Q: Which surface of the target, a bacterial toxin, does this nanobody cover?

Target sequence: MKFEWDEAKNSVLKKTRNVCFEDVLVAMSEDRLLDVVPHHNQERYAHQKLFIVKIRAYVYYVPFVEDDEKIFLKNIIPSRKYQKYYTQEKSNG

Starting nanobody: EVQLLESGGGLVQPGGSLRLSCAASGRIDSNFALAWFRQAPGKERELVSEIDLDGGLYYADSVKGRFTISRDNSKNTLYLQMNSLKPEDTAVYYCNAEDYGTNPIKDYWGQGTLVTVSS

Modelled complex:
């Protein structure tokens, strides 16, 4: 299974959000993949799923599509929903 | 710097509707996540709804199907349409803008507007 992405999009993410698709791969390899869920907008993105990952201090969702050979990463979006869900669990401990 | 000013709160009967507005001063660009939070007396502030950086919409389960978040970029204004209101929706509602284009990330909050759902 190969991971791919649009490098122009990756460059924009680096400039504007200080994250990149390589950060997602590192997070996965370091056991910081928190969940895999269906895309929350099934009317518009019915075939997409989300990786939920922690990168440094923040939680992001990463929309992706897959076929038998590859996973194509589409974006990296900070998520207060998932941030709260995972940090709320810890703050109660 | 961004300043947020909520309006539209008030007293309404169960089953009624209200539309909250949040006027923003300053620039709100594509690096902002916009949200409504609420806080009932004696409870923690909770996220009600959010428009994320990709235009994705989130609603808390307790309001799903009854509330609609939207924005008007030409008016620099965020809205929350609240229908089928219940007494448990009584709270101070806060507008929030979070700028992910800054380091560190910046949070902006309005002063809140009170919504009371009661006979």

A: The binder lies over the target's loop residues I77 and P78, strand residues Y58 and Y61, and helix residues R17, R80 and K81. Numbering runs sequentially along each chain, with no antibody scheme. All structures here, and all verdicts on whether binding rises, falls or holds, are computed rather than measured.

Q: Each trial edits the binder's parent sequence, the best design so far. The first makes D to N at position 54 in CDR2 and G to A at position 101 in CDR3. D54 rests on the target's I77, and G101 grazes its T16. What happens?

A: Predicted binding is about unchanged, so the parent sequence stays. The variant has no reliable pose, but the tie suggests that the charge at 54 is dispensable.

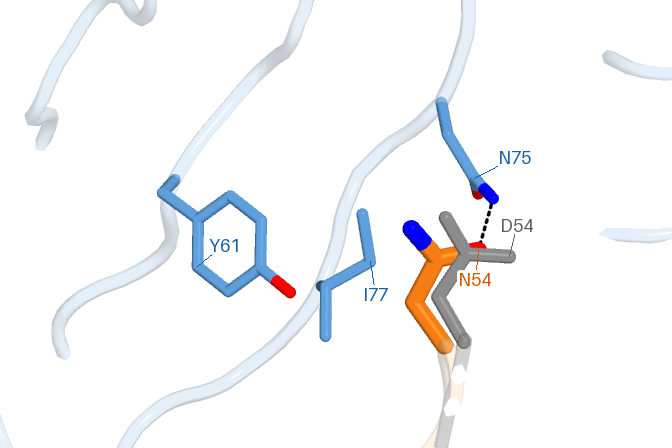
D to N at position 54 near target Y61, N75 and I77, with the old side chain gray, the new one orange and target residues blue. Only one of the repeated predictions is pictured each time, with dashes for its possible hydrogen bonds; the text counts only contacts that most of the models share.

Q: What about D to E at position 52 with D to G at position 54? Both CDR2 aspartates touch the target's I77, and D52 also contacts and hydrogen-bonds to its Y61.

A: The pair is predicted to diminish binding. Its placement is uncertain, though the longer glutamate may overshoot that hydrogen bond.

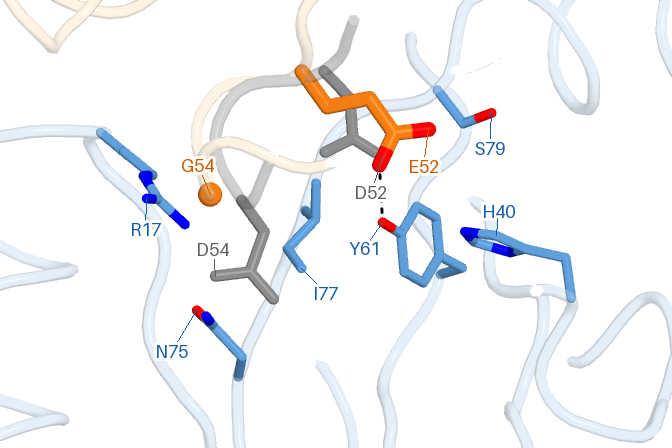
D to E at position 52 and D to G at position 54, with target Y61 and I77.

Q: Next come A to L at position 35 in CDR1 and Y to F at position 58 in CDR2. A35 skims the target's R80, while the binder's Y58 leans on target K81.

A: These edits are expected to diminish binding. No dependable structure shows why. Leucine could crowd the space near the target's R80, or the tyrosine hydroxyl could be missed.

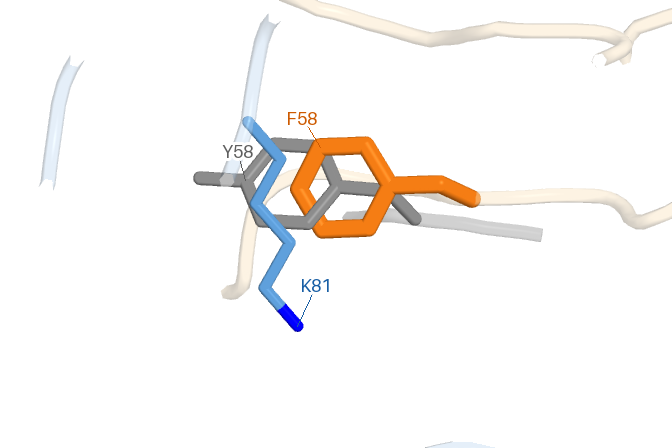
Y to F at position 58, with target K81.

Q: How do L to V at position 34 and Y to R at position 100 fare? L34 in CDR1 hardly reaches the target's R80, and Y100 in CDR3 covers its P78.

A: The prediction is diminished binding, with the docking unresolved. Aromatic rings pair well with proline, and a charged arginine may be a poor substitute beside an already basic surface.

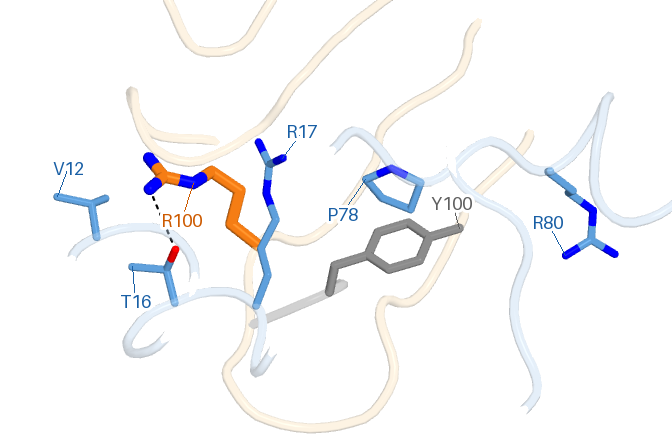
Y to R at position 100, with target R17, P78 and R80.

Q: Take D to I at position 54 and I to L at position 105. D54 meets the target's I77, and I105 in CDR3 sits against the target's Y58.

A: Together they diminish predicted binding. Both new residues are hydrophobic and could in principle suit those neighbours, but without a trustworthy pose the loss is unexplained.

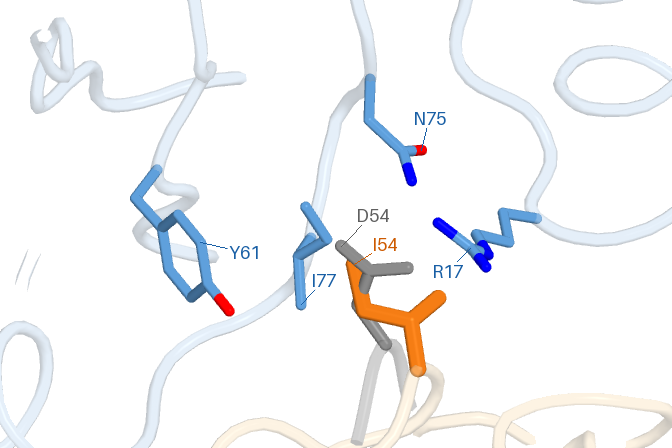
D to I at position 54, overlaid on the parent sequence's pose, with target Y61 and I77.

Q: And E to D at position 50 with D to Y at position 54? E50 in CDR2 lies along the target's R80 and forms a salt bridge with it, while D54 touches target I77.

A: This combination is predicted to diminish binding. The geometry is unsettled. Aspartate keeps the charge but may fall short of the arginine, and tyrosine may be too bulky at 54.

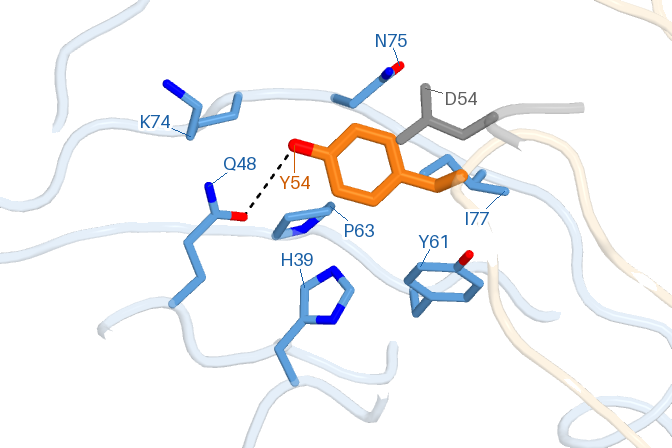
D to Y at position 54, with target Y61, N75 and I77.

Q: Suppose the edits are N to K at position 31 and L to Y at position 53. N31 in CDR1 brushes the target's T16, and L53 in CDR2 nestles against its R17 and P78.

A: Modelled binding is diminished, and no clear pose emerges. Tyrosine might not fit where leucine did, and lysine brings positive charge toward the target's R17.

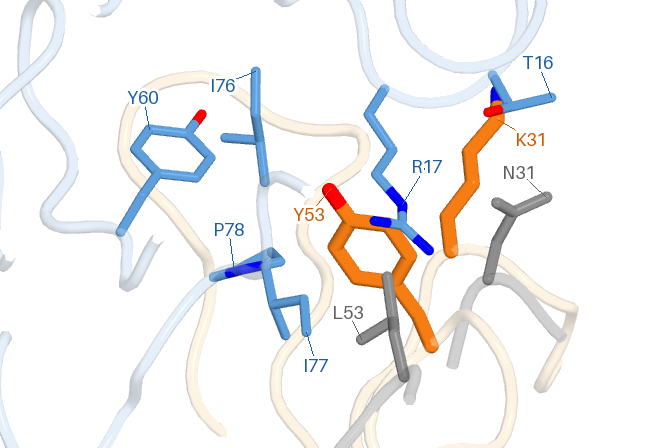
L to Y at position 53 and N to K at position 31, with target T16, R17 and P78.

Q: What of E to K at position 50 and D to F at position 52? These acids supply the salt bridge to the target's R80 and the hydrogen bond to its Y61.

A: They are predicted to diminish binding. The arrangement is uncertain, but lysine would probably repel the target's R80, and a phenylalanine side chain cannot make that hydrogen bond.

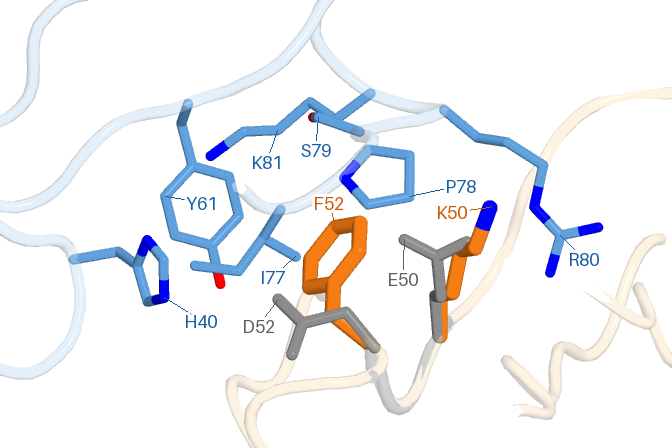
D to F at position 52 and E to K at position 50, overlaid on the parent sequence's pose, with target Y61 and R80.

Q: Another trial pairs D to N at position 52 with Y to A at position 100. D52 bonds to the target's Y61, and Y100 lies on its P78.

A: Predicted binding holds roughly level, and the parent sequence is kept. There is no convincing pose. Asparagine could preserve the hydrogen bond, and the ring at 100 seems not to be essential in this setting.

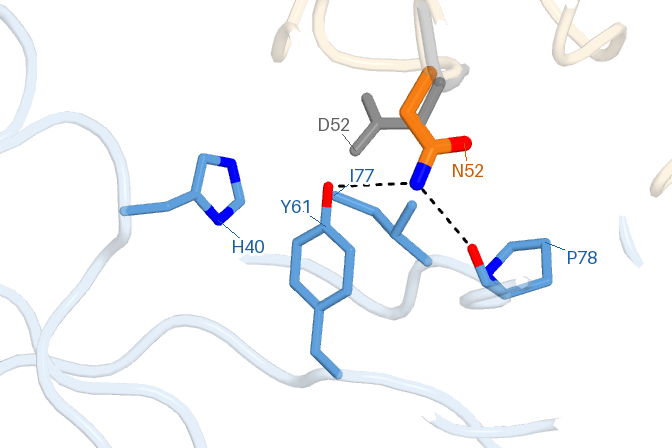
D to N at position 52, with target Y61, I77 and P78.

Q: Now N to S at position 31 accompanies L to Y at position 53. N31 is at the edge of the target's T16, and L53 contacts its R17 and P78.

A: The edits are expected to diminish binding, again without a firm pose. Tyrosine at 53 has lost with two different partners, making it the likelier cause, although both trials also remove the binder's N31.

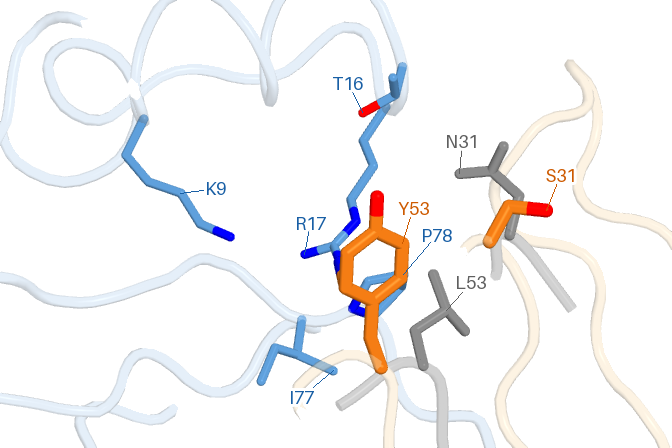
L to Y at position 53 and N to S at position 31, with target T16, R17 and P78.

Q: How about Y to F at position 100 and G to R at position 101? Y100 rests on the target's P78, and G101 only just reaches its T16.

A: This pair is predicted to boost binding and becomes the parent sequence. F100 keeps the target's P78 and adds its Y58, while R101 settles against its T16. The binder's F37 now meets target R80, and E50 gains a hydrogen bond to that arginine's backbone. A less polar ring and a longer neighbour plausibly seat CDR3 more snugly, though their shares cannot be separated.

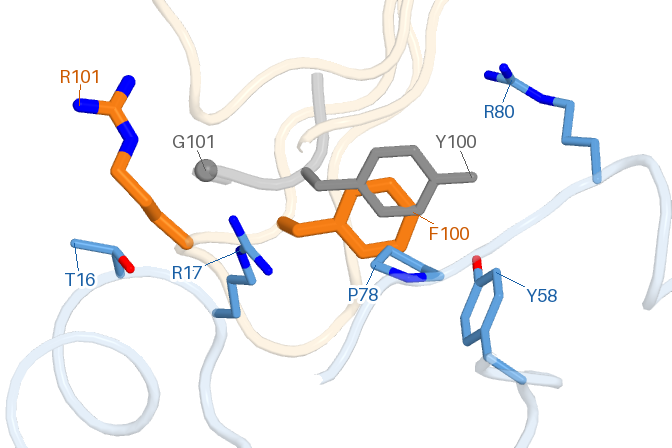
Y to F at position 100 and G to R at position 101, with target T16, Y58 and P78.

Q: From there, consider L to N at position 34 and Y to L at position 58. L34 has no lasting target contact, and the binder's Y58 lies against target K81.

A: The edits are predicted to diminish binding sharply, and the pose is unreliable. Position 34 usually points into a nanobody's core, where asparagine would be unwelcome. Leucine also lacks a ring face for the lysine to rest on.

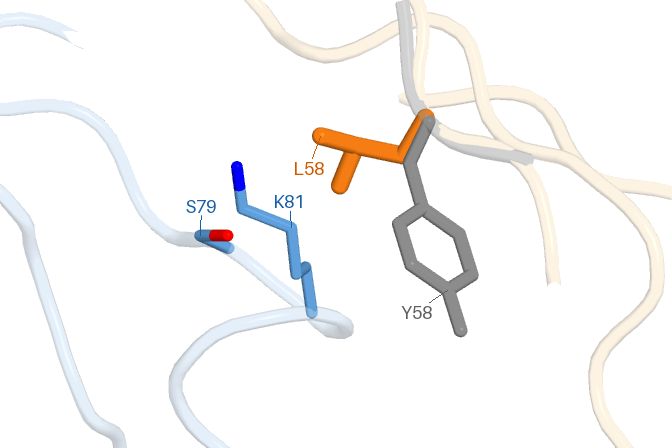
Y to L at position 58, overlaid on the parent sequence's pose, with target S79 and K81.

Q: What follows from L to I at position 53 and E to M at position 98? L53 touches the target's R17 and P78, and E98 in CDR3 makes a salt bridge with its R80.

A: Expected binding is greatly diminished. With no secure model, the cause stays open. Methionine gives up the charge pairing, and isoleucine's earlier branch may fit poorly at 53.

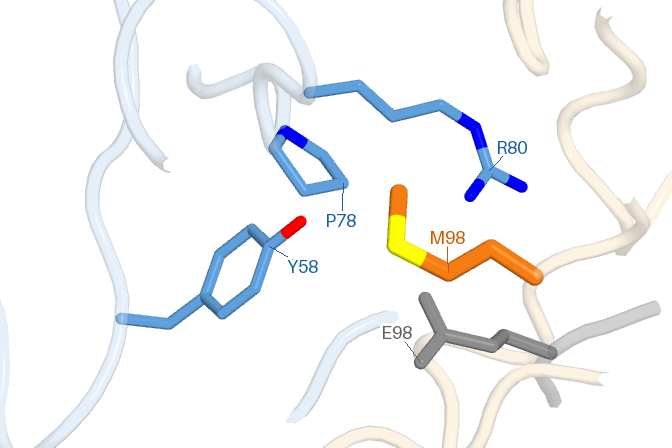
E to M at position 98, with target Y58, P78 and R80.

Q: Then come D to G at position 54 and E to R at position 98. D54 sits on the target's I77, and E98 pairs with its R80.

A: These are predicted to boost binding greatly, and both enter the parent sequence. G54 merely skims the target's Y61 and I77, and F100 loses target Y58. R98 lies against target R80 despite their like charges. The contacts do not explain the gain. Arginines can stack, and glycine may relax CDR2, although it also appeared in a losing pair. Evidently the salt bridge from 98 is not required.

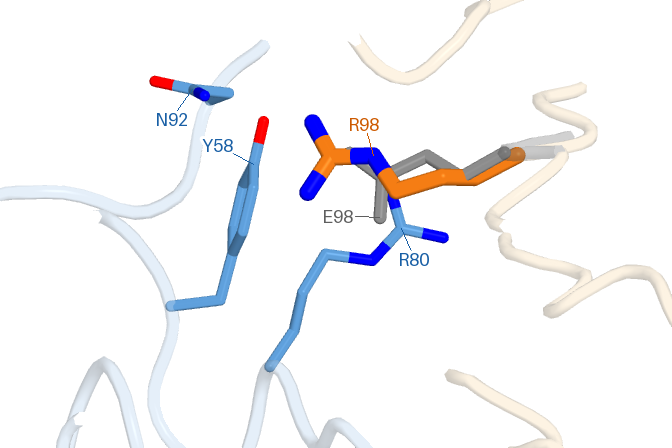
E to R at position 98, with target Y58, R80 and N92.

Q: What about N to Q at position 31 and Y to E at position 58? N31 grazes the target's T16, and the binder's Y58 supports target K81.

A: They diminish predicted binding. Yet Q31 contacts the target's T16 more fully, E58 forms a salt bridge with its K81, and the backbone of binder A33 bonds to its R80. The binder's K64 also comes near target K81, a like charge. That repulsion, or the lost tyrosine, may outweigh the additions.

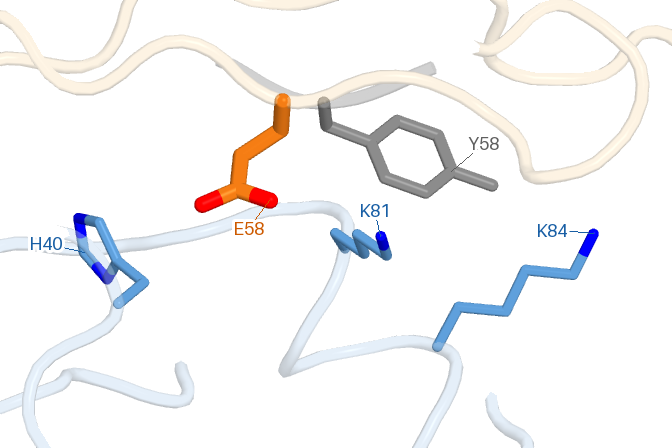
Y to E at position 58, with target H40, K81 and K84.

Q: Consider E to A at position 50 and R to L at position 101. E50 holds the target's R80 by side chain and backbone, and R101 lies on its T16.

A: A steep fall is the result: the pair is predicted to diminish binding, with no dependable pose. Alanine can make neither polar link to the target's R80, a likely cause, though leucine may contribute.

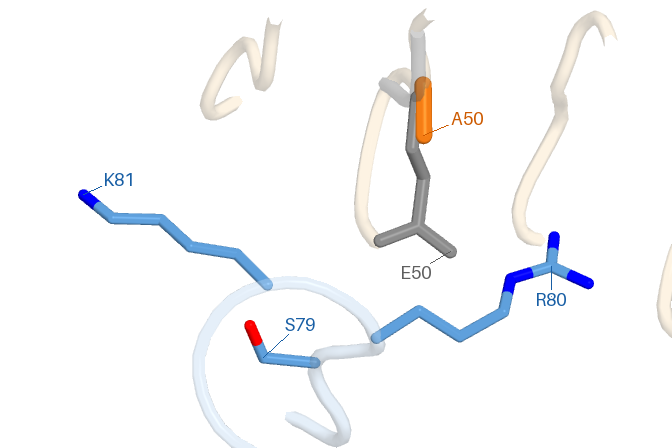
E to A at position 50, overlaid on the parent sequence's pose, with target S79, R80 and K81.

Q: And I to T at position 28 with I to A at position 105? I28 in CDR1 makes no consistent target contact, while I105 presses on the target's Y58.

A: Predicted binding gets a boost, and both edits are carried forward. T28 remains off the interface. A105 still touches the target's Y58 and now hydrogen-bonds to it through the backbone, while F100 regains that tyrosine and adds target R17. The smaller side chain probably lets CDR3 draw closer, though an indirect effect of T28 is possible.

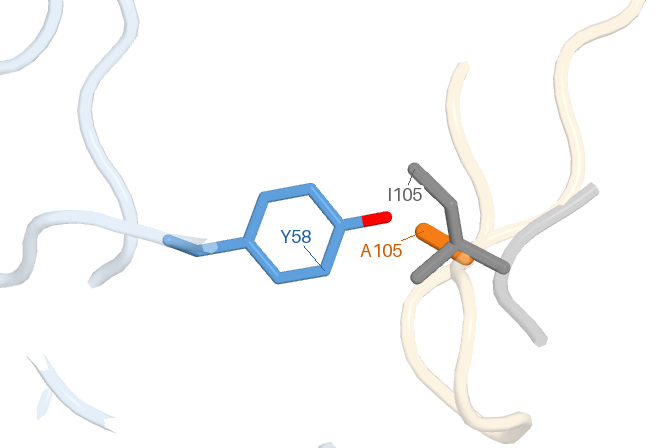
I to A at position 105, with target Y58.

Q: What comes of N to Y at position 103 and D to Q at position 107, both in CDR3? N103 brushes the target's N18, R56 and Y58, and D107 has a salt bridge with its R80.

A: Binding is predicted to stay much the same, so neither is kept. Y103 spreads over the target's R56, A57 and Y58 and bonds to the A57 backbone. Q107 hydrogen-bonds to the target's R80 and N92 backbone and touches its G93. These gains may simply offset the lost salt bridge.

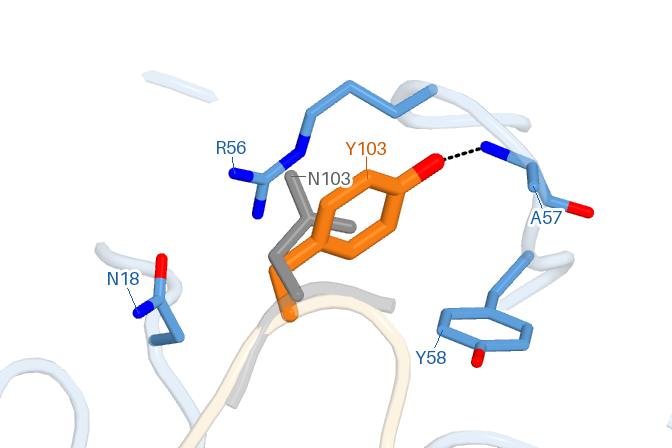
N to Y at position 103, with target N18, R56, A57 and Y58.

Q: How do G to R at position 54 and F to I at position 100 turn out? G54 is barely within reach of the target's Y61 and I77, while F100 contacts its R17, Y58 and P78.

A: They are expected to diminish binding severely, and the placement is doubtful. Arginine may crowd CDR2, and isoleucine may not span the patch that phenylalanine now covers.

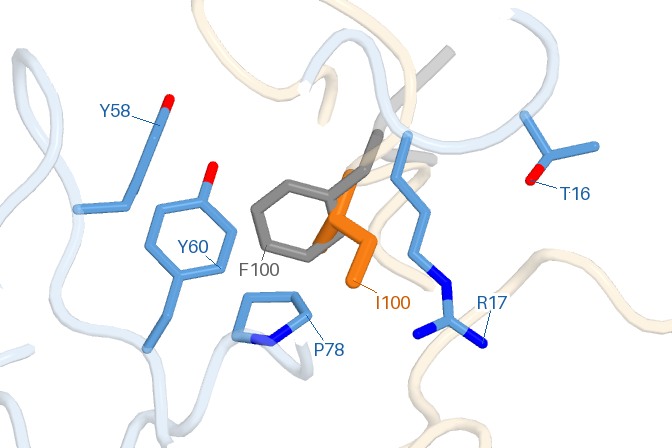
F to I at position 100, overlaid on the parent sequence's pose, with target R17, Y58 and P78.

Q: Which design is best overall?

A: It carries I to T at position 28, D to G at position 54, E to R at position 98, Y to F at position 100, G to R at position 101 and I to A at position 105. Together they are predicted to boost binding greatly over the start, with a confidently modelled interface.

Final nanobody: EVQLLESGGGLVQPGGSLRLSCAASGRTDSNFALAWFRQAPGKERELVSEIDLGGGLYYADSVKGRFTISRDNSKNTLYLQMNSLKPEDTAVYYCNARDFRTNPAKDYWGQGTLVTVSS

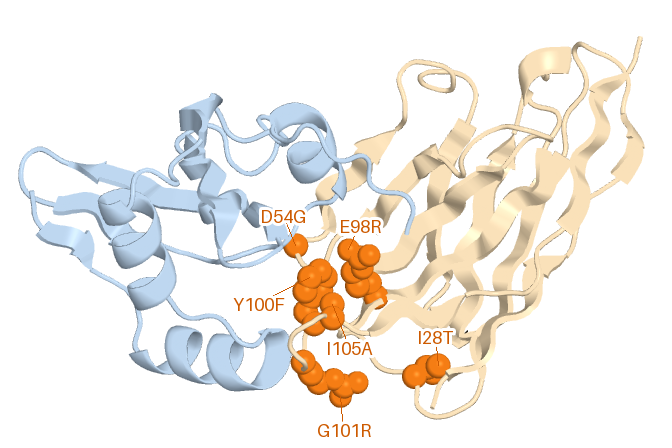
The whole final complex, with the target pale blue, the binder pale orange and side chains that differ from the start as orange spheres.

Q: What does this target want from a binder?

A: The predictions favor surrounding the target's R80, here with the binder's acidic E50 and D107, hydrogen-bonding N96, and F37, L47 and R98 alongside. In CDR2 they favor a short polar residue at 52 for target Y61, leucine at 53 for target R17 and P78, glycine at 54, and tyrosine at 58 for target K81. In CDR3 they favor phenylalanine at 100 across target R17, Y58 and P78, arginine at 101 by target T16, and a small residue at 105 whose backbone can reach target Y58.

Every edit was paired with another, so single preferences are inferences. The predictions argue against replacing the binder's E50, L53 or Y58, putting bulk at 52 or 54, or making 34 polar. They also caution against judging by charge alone, since a design with a new salt bridge lost ground while one with two arginines side by side gained it.